# Side-chain changes in a minibinder against 7,8-dihydroneopterin aldolase

The target was 7,8-dihydroneopterin aldolase from Actinomycetes, an enzyme of folate biosynthesis. Its site combined a short helix with neighbouring strand and loop segments, and mixed aromatic side chains with acidic ones.

Target sequence: MTDELAVLGIECYGHHGVFEFEKREGQVFVIDLVLGIDTAPAAASDDLQDTVDYGSLVASVKAAVEKDPVDLIETLAQRIADVCLLGDRVEWARVTVHKPDAPIDATFSDVALTITRKGRP

Starting binder, a 78-residue helical minibinder: SVQAIGDETLRLLTAYYENLSKANKGSLPLKEAKALYDRAAALYKIFKAGATEERKQEVAFALRKAGRIKRKIEEIEQ

Structure prediction before any mutation:
């Protein structure tokens, strides 16, 4: 059983999408992260070296979302998961990519994709 | 023309953003900015009946982005 660290509602501006107007104009993407971690070492030591630096992680995720446009949110979600798993303290990452302004002629609240990826053993 | 209606819809959204800026500074009532959005939404309904799918998606994209901001403002006012 692992502990969970959640960082919710990371607002990013990216140019991902299949349509030329998406690539040109960009749109908001909202990212939710849930990370599987073990908090016992940091709780025992009270040392920043023993925990996930979620401030730096948010910066890295924002950078990953705001550069190098891709066509599909599946590709974007995998990229974000890869960023989360670079840290060896992260046992798994659950990433949700929200695309609330998806160019669909219909009434809806959101389009969201959630993936889960395990770190290397 | 369908093209002209689409262009006017986008022009109204540009005016909407300008009036939101004035409303944020207190120089114009916020309801006037909201009225510009409502006019753009009404024109979109006419536009989409004759527009190509890609053009419809493009104008819908602009309208959706503007609409989300309007809904956030309305939530704050409550």
């Amino acid at each position: 059983m692992t502990d969970e660290l959640a960082v919710l509602g990371i607002e990013c501006y990216g140019h991902h999408g299949v349509f030329e107007f998406e690539k040109r104009e960009g749109q908001v993407f909202v990212i939710d992260l849930v990370l599987g971690i073990d908090t016992a070492p940091a709780a025992a030591s009270d040392d920043l070296q023993d925990t996930v630096d979620y401030g730096s992680l948010v910066a890295s995720v924002k950078a990953a979302v705001e550069k190098d446009p891709v066509d599909l949110i599946e590709t974007l979600a995998q990229r974000i998961a890869d960023v989360c798993l670079l840290g060896d303290r992260v046992e798994w990452a659950r990433v949700t990519v929200h695309k609330p302004d998806a160019p669909i002629d219909a009434t809806f609240s959101d389009v969201a994709l959630t993936i889960t990826r395990k770190g290397r053993p | 023309s369908v093209q002209a209606i689409g262009d006017e819809t986008l022009r109204l959204l540009t005016a909407y953003y300008e009036n939101l800026s004035k409303a944020n500074k207190g120089s114009l009532p916020l309801k006037e900015a909201k009225a510009l959005y409502d006019r753009a939404a009404a024109l979109y309904k006419i536009f989409k009946a004759g527009a190509t799918e890609e053009r419809k998606q493009e104008v819908a994209f602009a309208l959706r982005k503007a609409g989300r901001i309007k809904r956030k403002i309305e939530e704050i006012e409550q």

Every structure and binding effect described here was computed, and none was measured.

At the start, binder helix 3 supplied most of the interface. Its Q57 rested against target F19, while E58 met F21 and formed a salt bridge with R24. Binder F61 lay among target F21, E22, Q27, D101 and P103, and binder R64, K65 and R68 gathered around target D101. From helix 2, Y44 and K48 reached target D105. Each candidate was made from, and compared with, the baseline, meaning the best design up to that point.

## K48E, Q57F and R68Y

The K48E, Q57F and R68Y variant was predicted to bind far worse. It had no reliable placement on the target, so its new contacts were unknown. Binder K48 and R68 had formed salt bridges with target D105 and D101, which glutamate and tyrosine could not replace. Those losses could not be separated from the added bulk beside target F19.

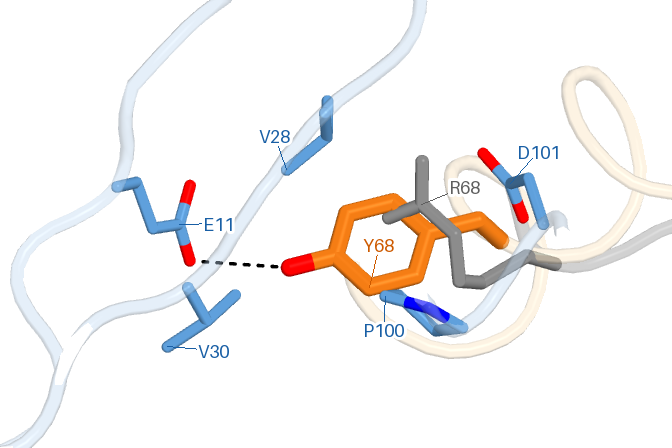
R68Y beside target E11, V28, P100 and D101, with the old side chain gray, the new one orange and target residues blue. Here and below, any dashes link polar atoms that lie close in one sampled model; the text follows the consensus of the predictions, so the two can differ.

## R64I

R64I, in helix 3, was assessed as probably a far worse binder. The arginine had hydrogen-bonded to the backbone of target P100 and F108 while lying against D101 and F108. Isoleucine offered neither that reach nor side-chain donors, which may explain why no dependable complex emerged.

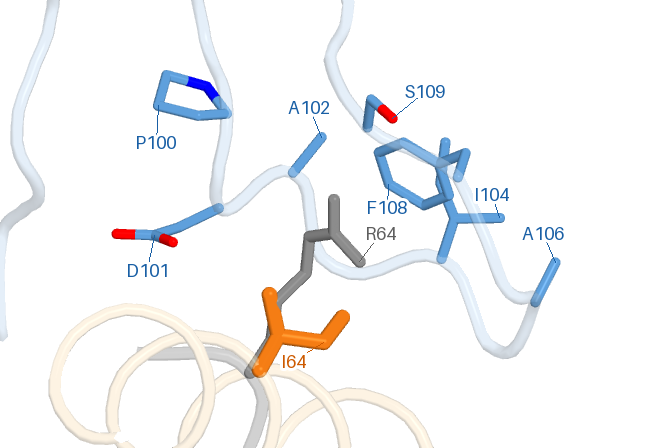
R64I laid onto the baseline pose, near target P100, D101 and F108.

## R64M

Built into the baseline, R64M greatly loosened predicted binding, again leaving the placement uncertain. Methionine kept much of arginine's length and flexibility but lacked its charge and hydrogen-bond donors. This suggested that filling the space beside target P100 and F108 was not enough.

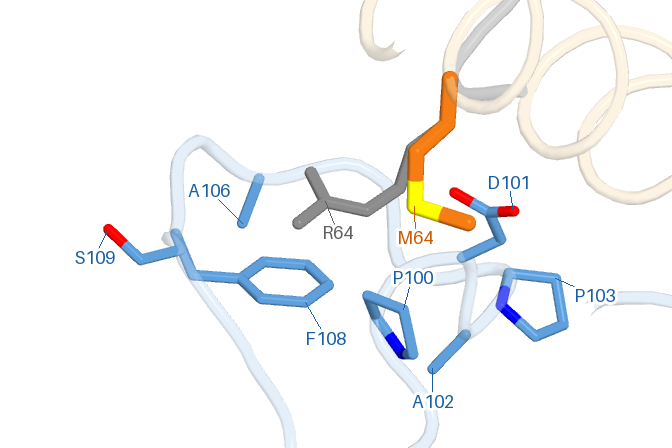
R64M laid onto the baseline pose, near target P100, D101 and F108.

## L63K

With L63K in place, the baseline was far outperformed in predicted binding. Neither leucine nor lysine at this helix 3 position held a steady target contact. Elsewhere, binder R39 came against target Y13, binder K65 hydrogen-bonded to that tyrosine, and binder A60 met target D105. Binder Y44 and K48 let go of D105.

The lysine may have shifted how the helices sat, or its charge may have suited the acidic site from a distance. L63K was carried forward.

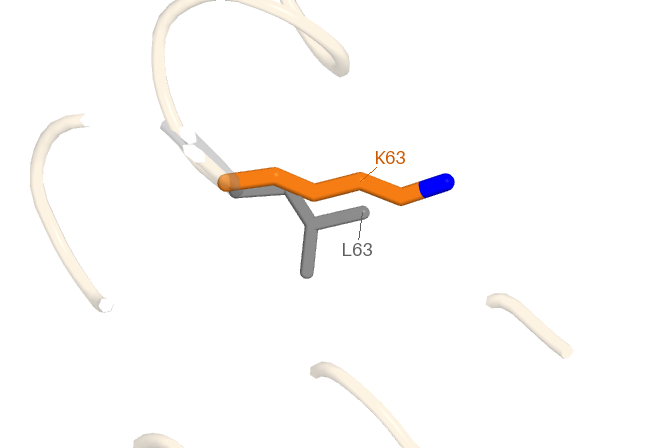
L63K, with no target residue close enough to be drawn.

## R55Q, E58M, G67A and E75K

The variant with R55Q, E58M, G67A and E75K bound far worse in the prediction. Only position 58 contacted the target, and methionine there stayed against F21 but lost the salt bridge to R24. The binder also released target Y13 and engaged D105 through Y44, K48 and K56. The lost bridge was a plausible cost, although no change was isolated.

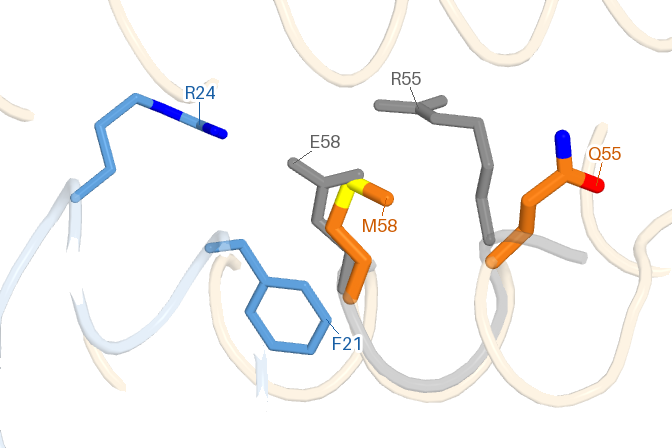
E58M and R55Q, with target F21 and R24.

## L28S

L28S, in helix 2, was rated a probably worse binder. Neither side chain had a lasting target contact. Binder Y44 and K48 returned to target D105, the contacts with target Y13 disappeared, and binder E58 came close to the like-charged target E25. An indirect shift in seating seemed the likeliest cause.

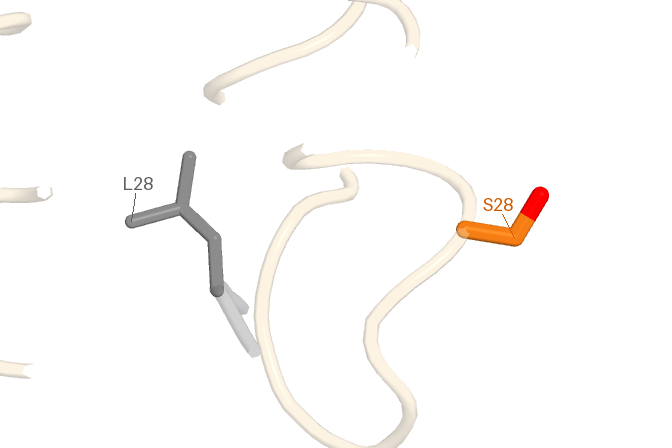
L28S with the old binder laid onto the new pose and no target residue near enough to draw.

## R39L, E58K, F61Y and R68H

Introduced together, R39L, E58K, F61Y and R68H sharply weakened modelled binding, and no trustworthy arrangement was found. E58K put a positive charge where glutamate had paired with target R24, and histidine was a poor substitute in the salt bridge to target D101. The added hydroxyl at 61 and the loss of arginine beside target Y13 may also have contributed.

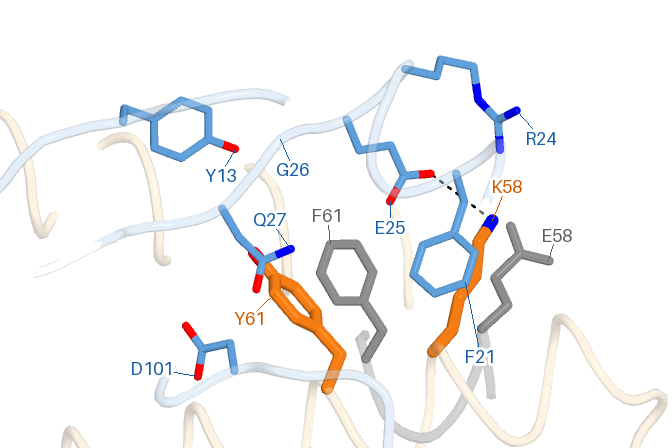
F61Y and E58K near target F21, R24, Q27 and D101.

## R39M, F61L, R64L and R68G

Against R39M, F61L, R64L and R68G, the baseline remained by far the better predicted binder. The candidate could not be placed with confidence. It lacked the ring beside target F21 and the arginines that had met Y13, D101 and the loop backbone, a broad loss that nonpolar replacements apparently could not offset.

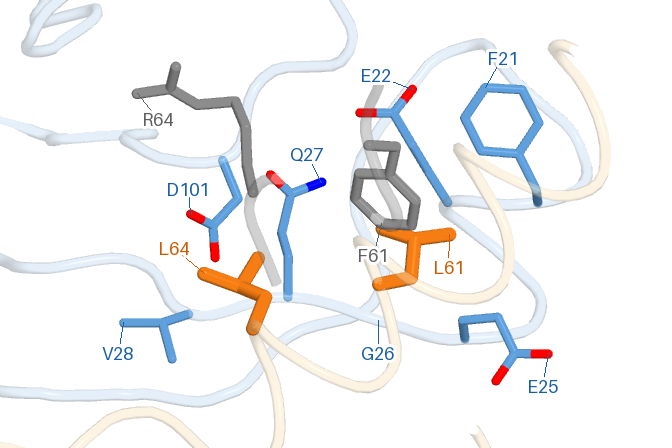
R64L and F61L laid onto the baseline pose, near target F21, E22, Q27 and D101.

## S21A

The S21A variant was expected to bind far worse. This helix 1 position had no steady target contact before or after. Binder R39 and K65 left target Y13, while binder Y44 and K48 regained target D105. The serine hydroxyl may have supported the binder's own shape, but the contacts did not explain so large a drop.

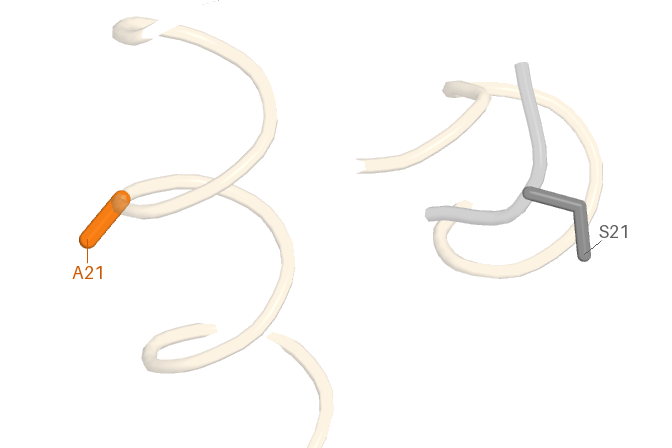
S21A with the old binder laid onto the new pose and no target residue near enough to draw.

## R39V, R64F and K65N

R39V, R64F and K65N gave what was probably a far worse binder, with no settled position on the target. Binder K65 had hydrogen-bonded to target Y13 and the G26 backbone, perhaps beyond asparagine's reach. Valine shortened the other side chain beside Y13, and phenylalanine could not supply the backbone hydrogen bonds made by binder R64.

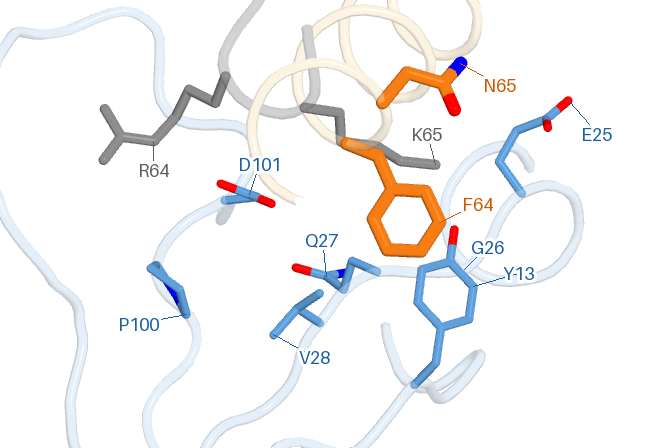
R64F and K65N laid onto the baseline pose, near target Y13, G26, P100 and D101.

## E58L, F61L, R64L and K65M

Placed in the baseline, E58L, F61L, R64L and K65M greatly reduced computed binding and left the complex unresolved. This hydrophobic version of helix 3 gave up the groups that had bonded to target R24, Y13 and the backbone of G26, P100 and F108. The site appeared to need polar partners as well as packing.

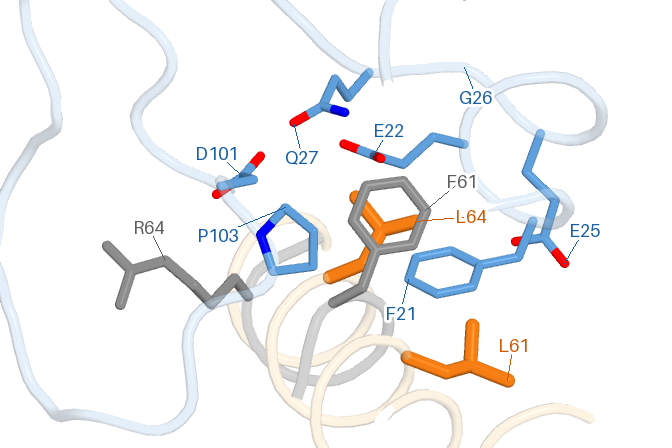
R64L and F61L near target F21, Q27, D101 and P103.

## E58D, K65R and R68D

With E58D, K65R and R68D, the candidate fell far short of the baseline in predicted binding, and its placement was unreliable. R68D probably turned the salt bridge with target D101 into repulsion and withdrew packing from V28 and P100. The other changes kept their charges but altered the reach toward target R24 and G26, so they could not be cleared.

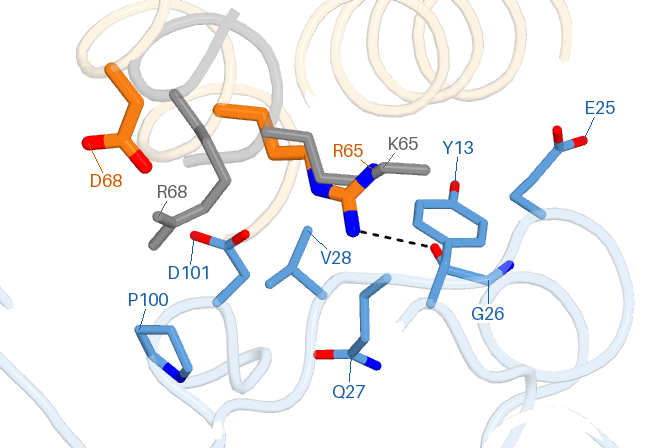
K65R and R68D near target Y13, G26, V28 and D101.

## E58D, A60I and R64A

The E58D, A60I and R64A variant was modelled as binding far worse, without a credible docking position. Alanine removed the arginine's hydrogen bonds to the target loop. Isoleucine may also have crowded target D105, and the shorter aspartate may have strained the pairing with target R24.

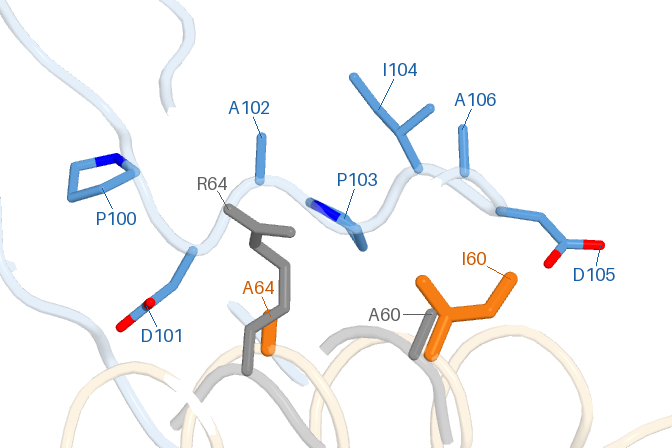
R64A and A60I near target P100, D101, P103 and D105.

## R11H, E32R, A66L and I69Y

R11H, E32R, A66L and I69Y were assessed as giving a better predicted binder. None of the original residues had steadily touched the target. Now binder H11 lay against target E25 and hydrogen-bonded to it, and more of helix 1 joined in. Binder D7 formed a salt bridge with target R24, while binder L10 and T14 met E25.

Binder Y69 only grazed target Y13, V28 and D101, and binder R32 and L66 made no lasting contact. Binder R39 and K65 lost their contacts with Y13, so those were evidently dispensable. The wider interface plausibly explained the gain, though no single change could be credited. All four were carried forward.

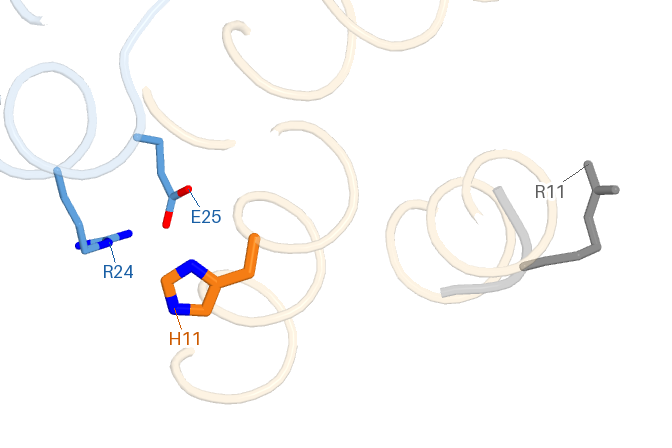
R11H near target R24 and E25, with the old binder laid onto the new pose.

## F61L, R64M and K65R

Added to this baseline, F61L, R64M and K65R greatly loosened predicted binding, and the binder's position became uncertain. Binder R64 had by now bonded to the backbone of target S109 as well as P100 and F108, which methionine could not do. The smaller residue at 61 and the bulkier one beside target G26 may have added to the loss.

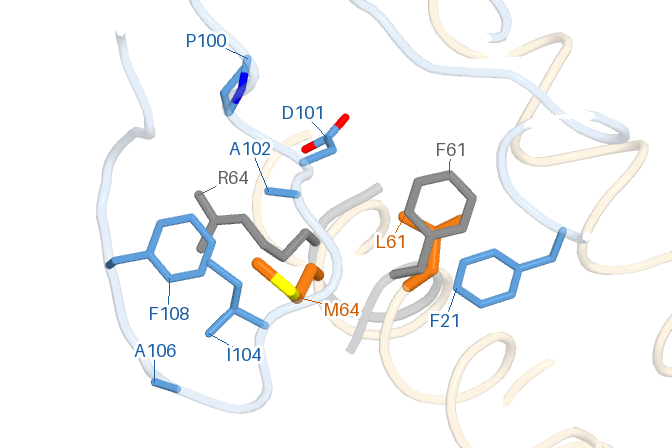
R64M and F61L near target F21, P100, D101 and F108.

## Y16A, L28S and D38K

Once Y16A, L28S and D38K were made, the baseline was far surpassed in computed binding. None of these positions in helices 1 and 2 steadily contacted the target before or after. Binder K56 lost its contact with target D105, which hardly explained the gain.

Altered packing between the helices or a more positive charge might have helped. L28S had hurt when made alone in an earlier baseline, so it either depended on context or was outweighed here. All three changes were carried forward.

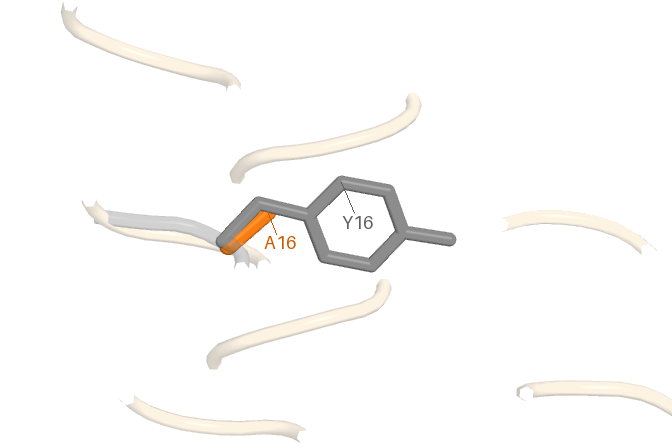
Y16A, with no target residue close enough to be drawn.

## F61D

The F61D variant was predicted to bind far worse and found no dependable seat. The phenyl ring had nestled among target F21, E22, Q27, D101 and P103. Aspartate removed that broad surface and probably brought repulsion from E22 and D101.

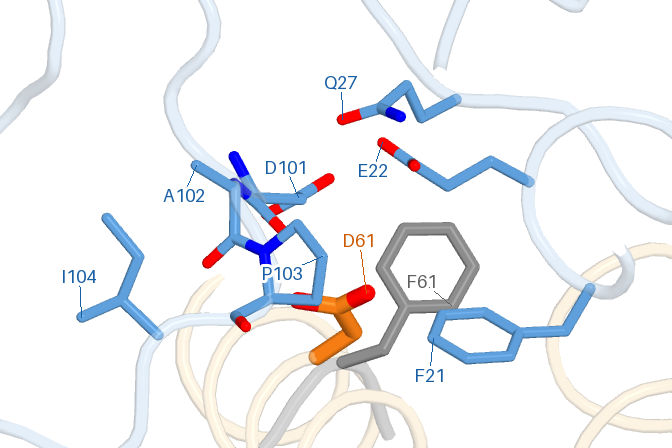
F61D laid onto the baseline pose, near target F21, E22, Q27, D101 and P103.

## E58I, F61R and R64I

E58I, F61R and R64I were rated as probably making a far worse binder, and the new contacts could not be established. The salt bridge to target R24, the ring beside F21 and the hydrogen bonds to the loop backbone were all given up. A positive charge at 61, despite its acidic neighbours, did not compensate.

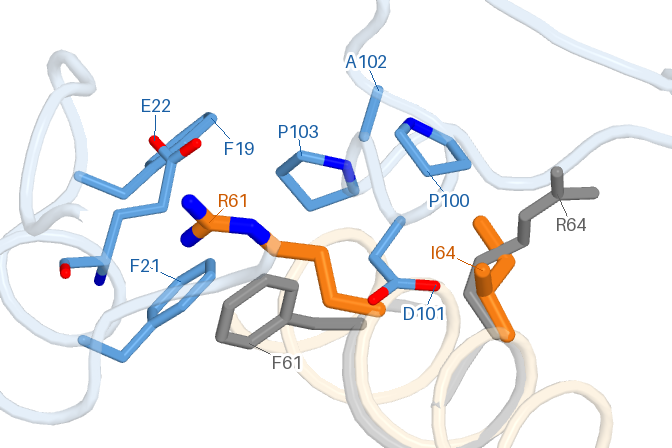
F61R and R64I laid onto the baseline pose, near target F21, E22, P100 and D101.

## The design with R11H, Y16A, L28S, E32R, D38K, L63K, A66L and I69Y

The best design overall was the candidate that added Y16A, L28S and D38K. It was predicted to bind far better than the start, with a confidently modelled interface.

Final sequence: SVQAIGDETLHLLTAAYENLSKANKGSSPLKRAKALYKRAAALYKIFKAGATEERKQEVAFAKRKLGRYKRKIEEIEQ

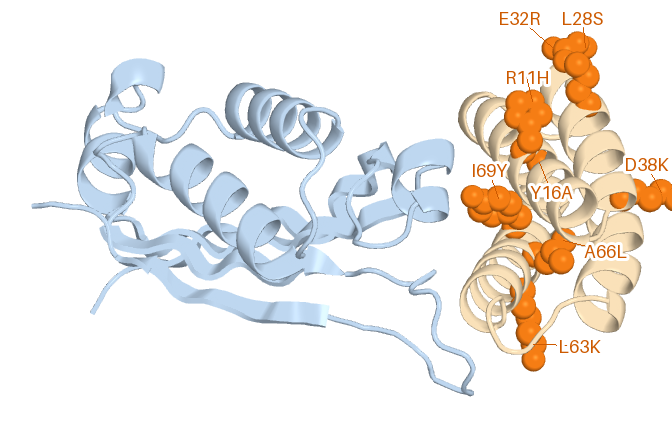
The final complex, with the target pale blue, the binder pale orange and side chains that differ from the start as orange spheres.

## What the predictions favored

The predictions favored keeping the contact face of binder helix 3. The clearest case was arginine at 64, hydrogen-bonded to the backbone of target P100, F108 and S109. Isoleucine or methionine there was enough to cause a large predicted loss, although no polar replacement was tried. Phenylalanine suited position 61, between target F21 and P103, but only aspartate was tested there alone.

Support for the neighbouring positions came from contacts and combined changes. It pointed to glutamate at 58 for target R24, a small residue at 60 against target P103 to D105, lysine at 65 for the target G26 backbone, and arginine at 68 for target D101.

Helix 1 supplied a second surface in the final model. Binder D7 paired with target R24, L10 lay against target F21 and E25, and T14 hydrogen-bonded to E25. Binder Y17 hydrogen-bonded to target E11 and rested on Y13 and V28, while H11 was no longer among the steady contacts.

The predictions disfavored acidic side chains facing target D101 and hydrophobic replacements for the charged contacts of helix 3. Every retained change arose at a position with no steady target contact beforehand, yet S21A showed that such positions could also be costly. The favored binder kept its charged and aromatic contacts intact and varied the scaffold around them.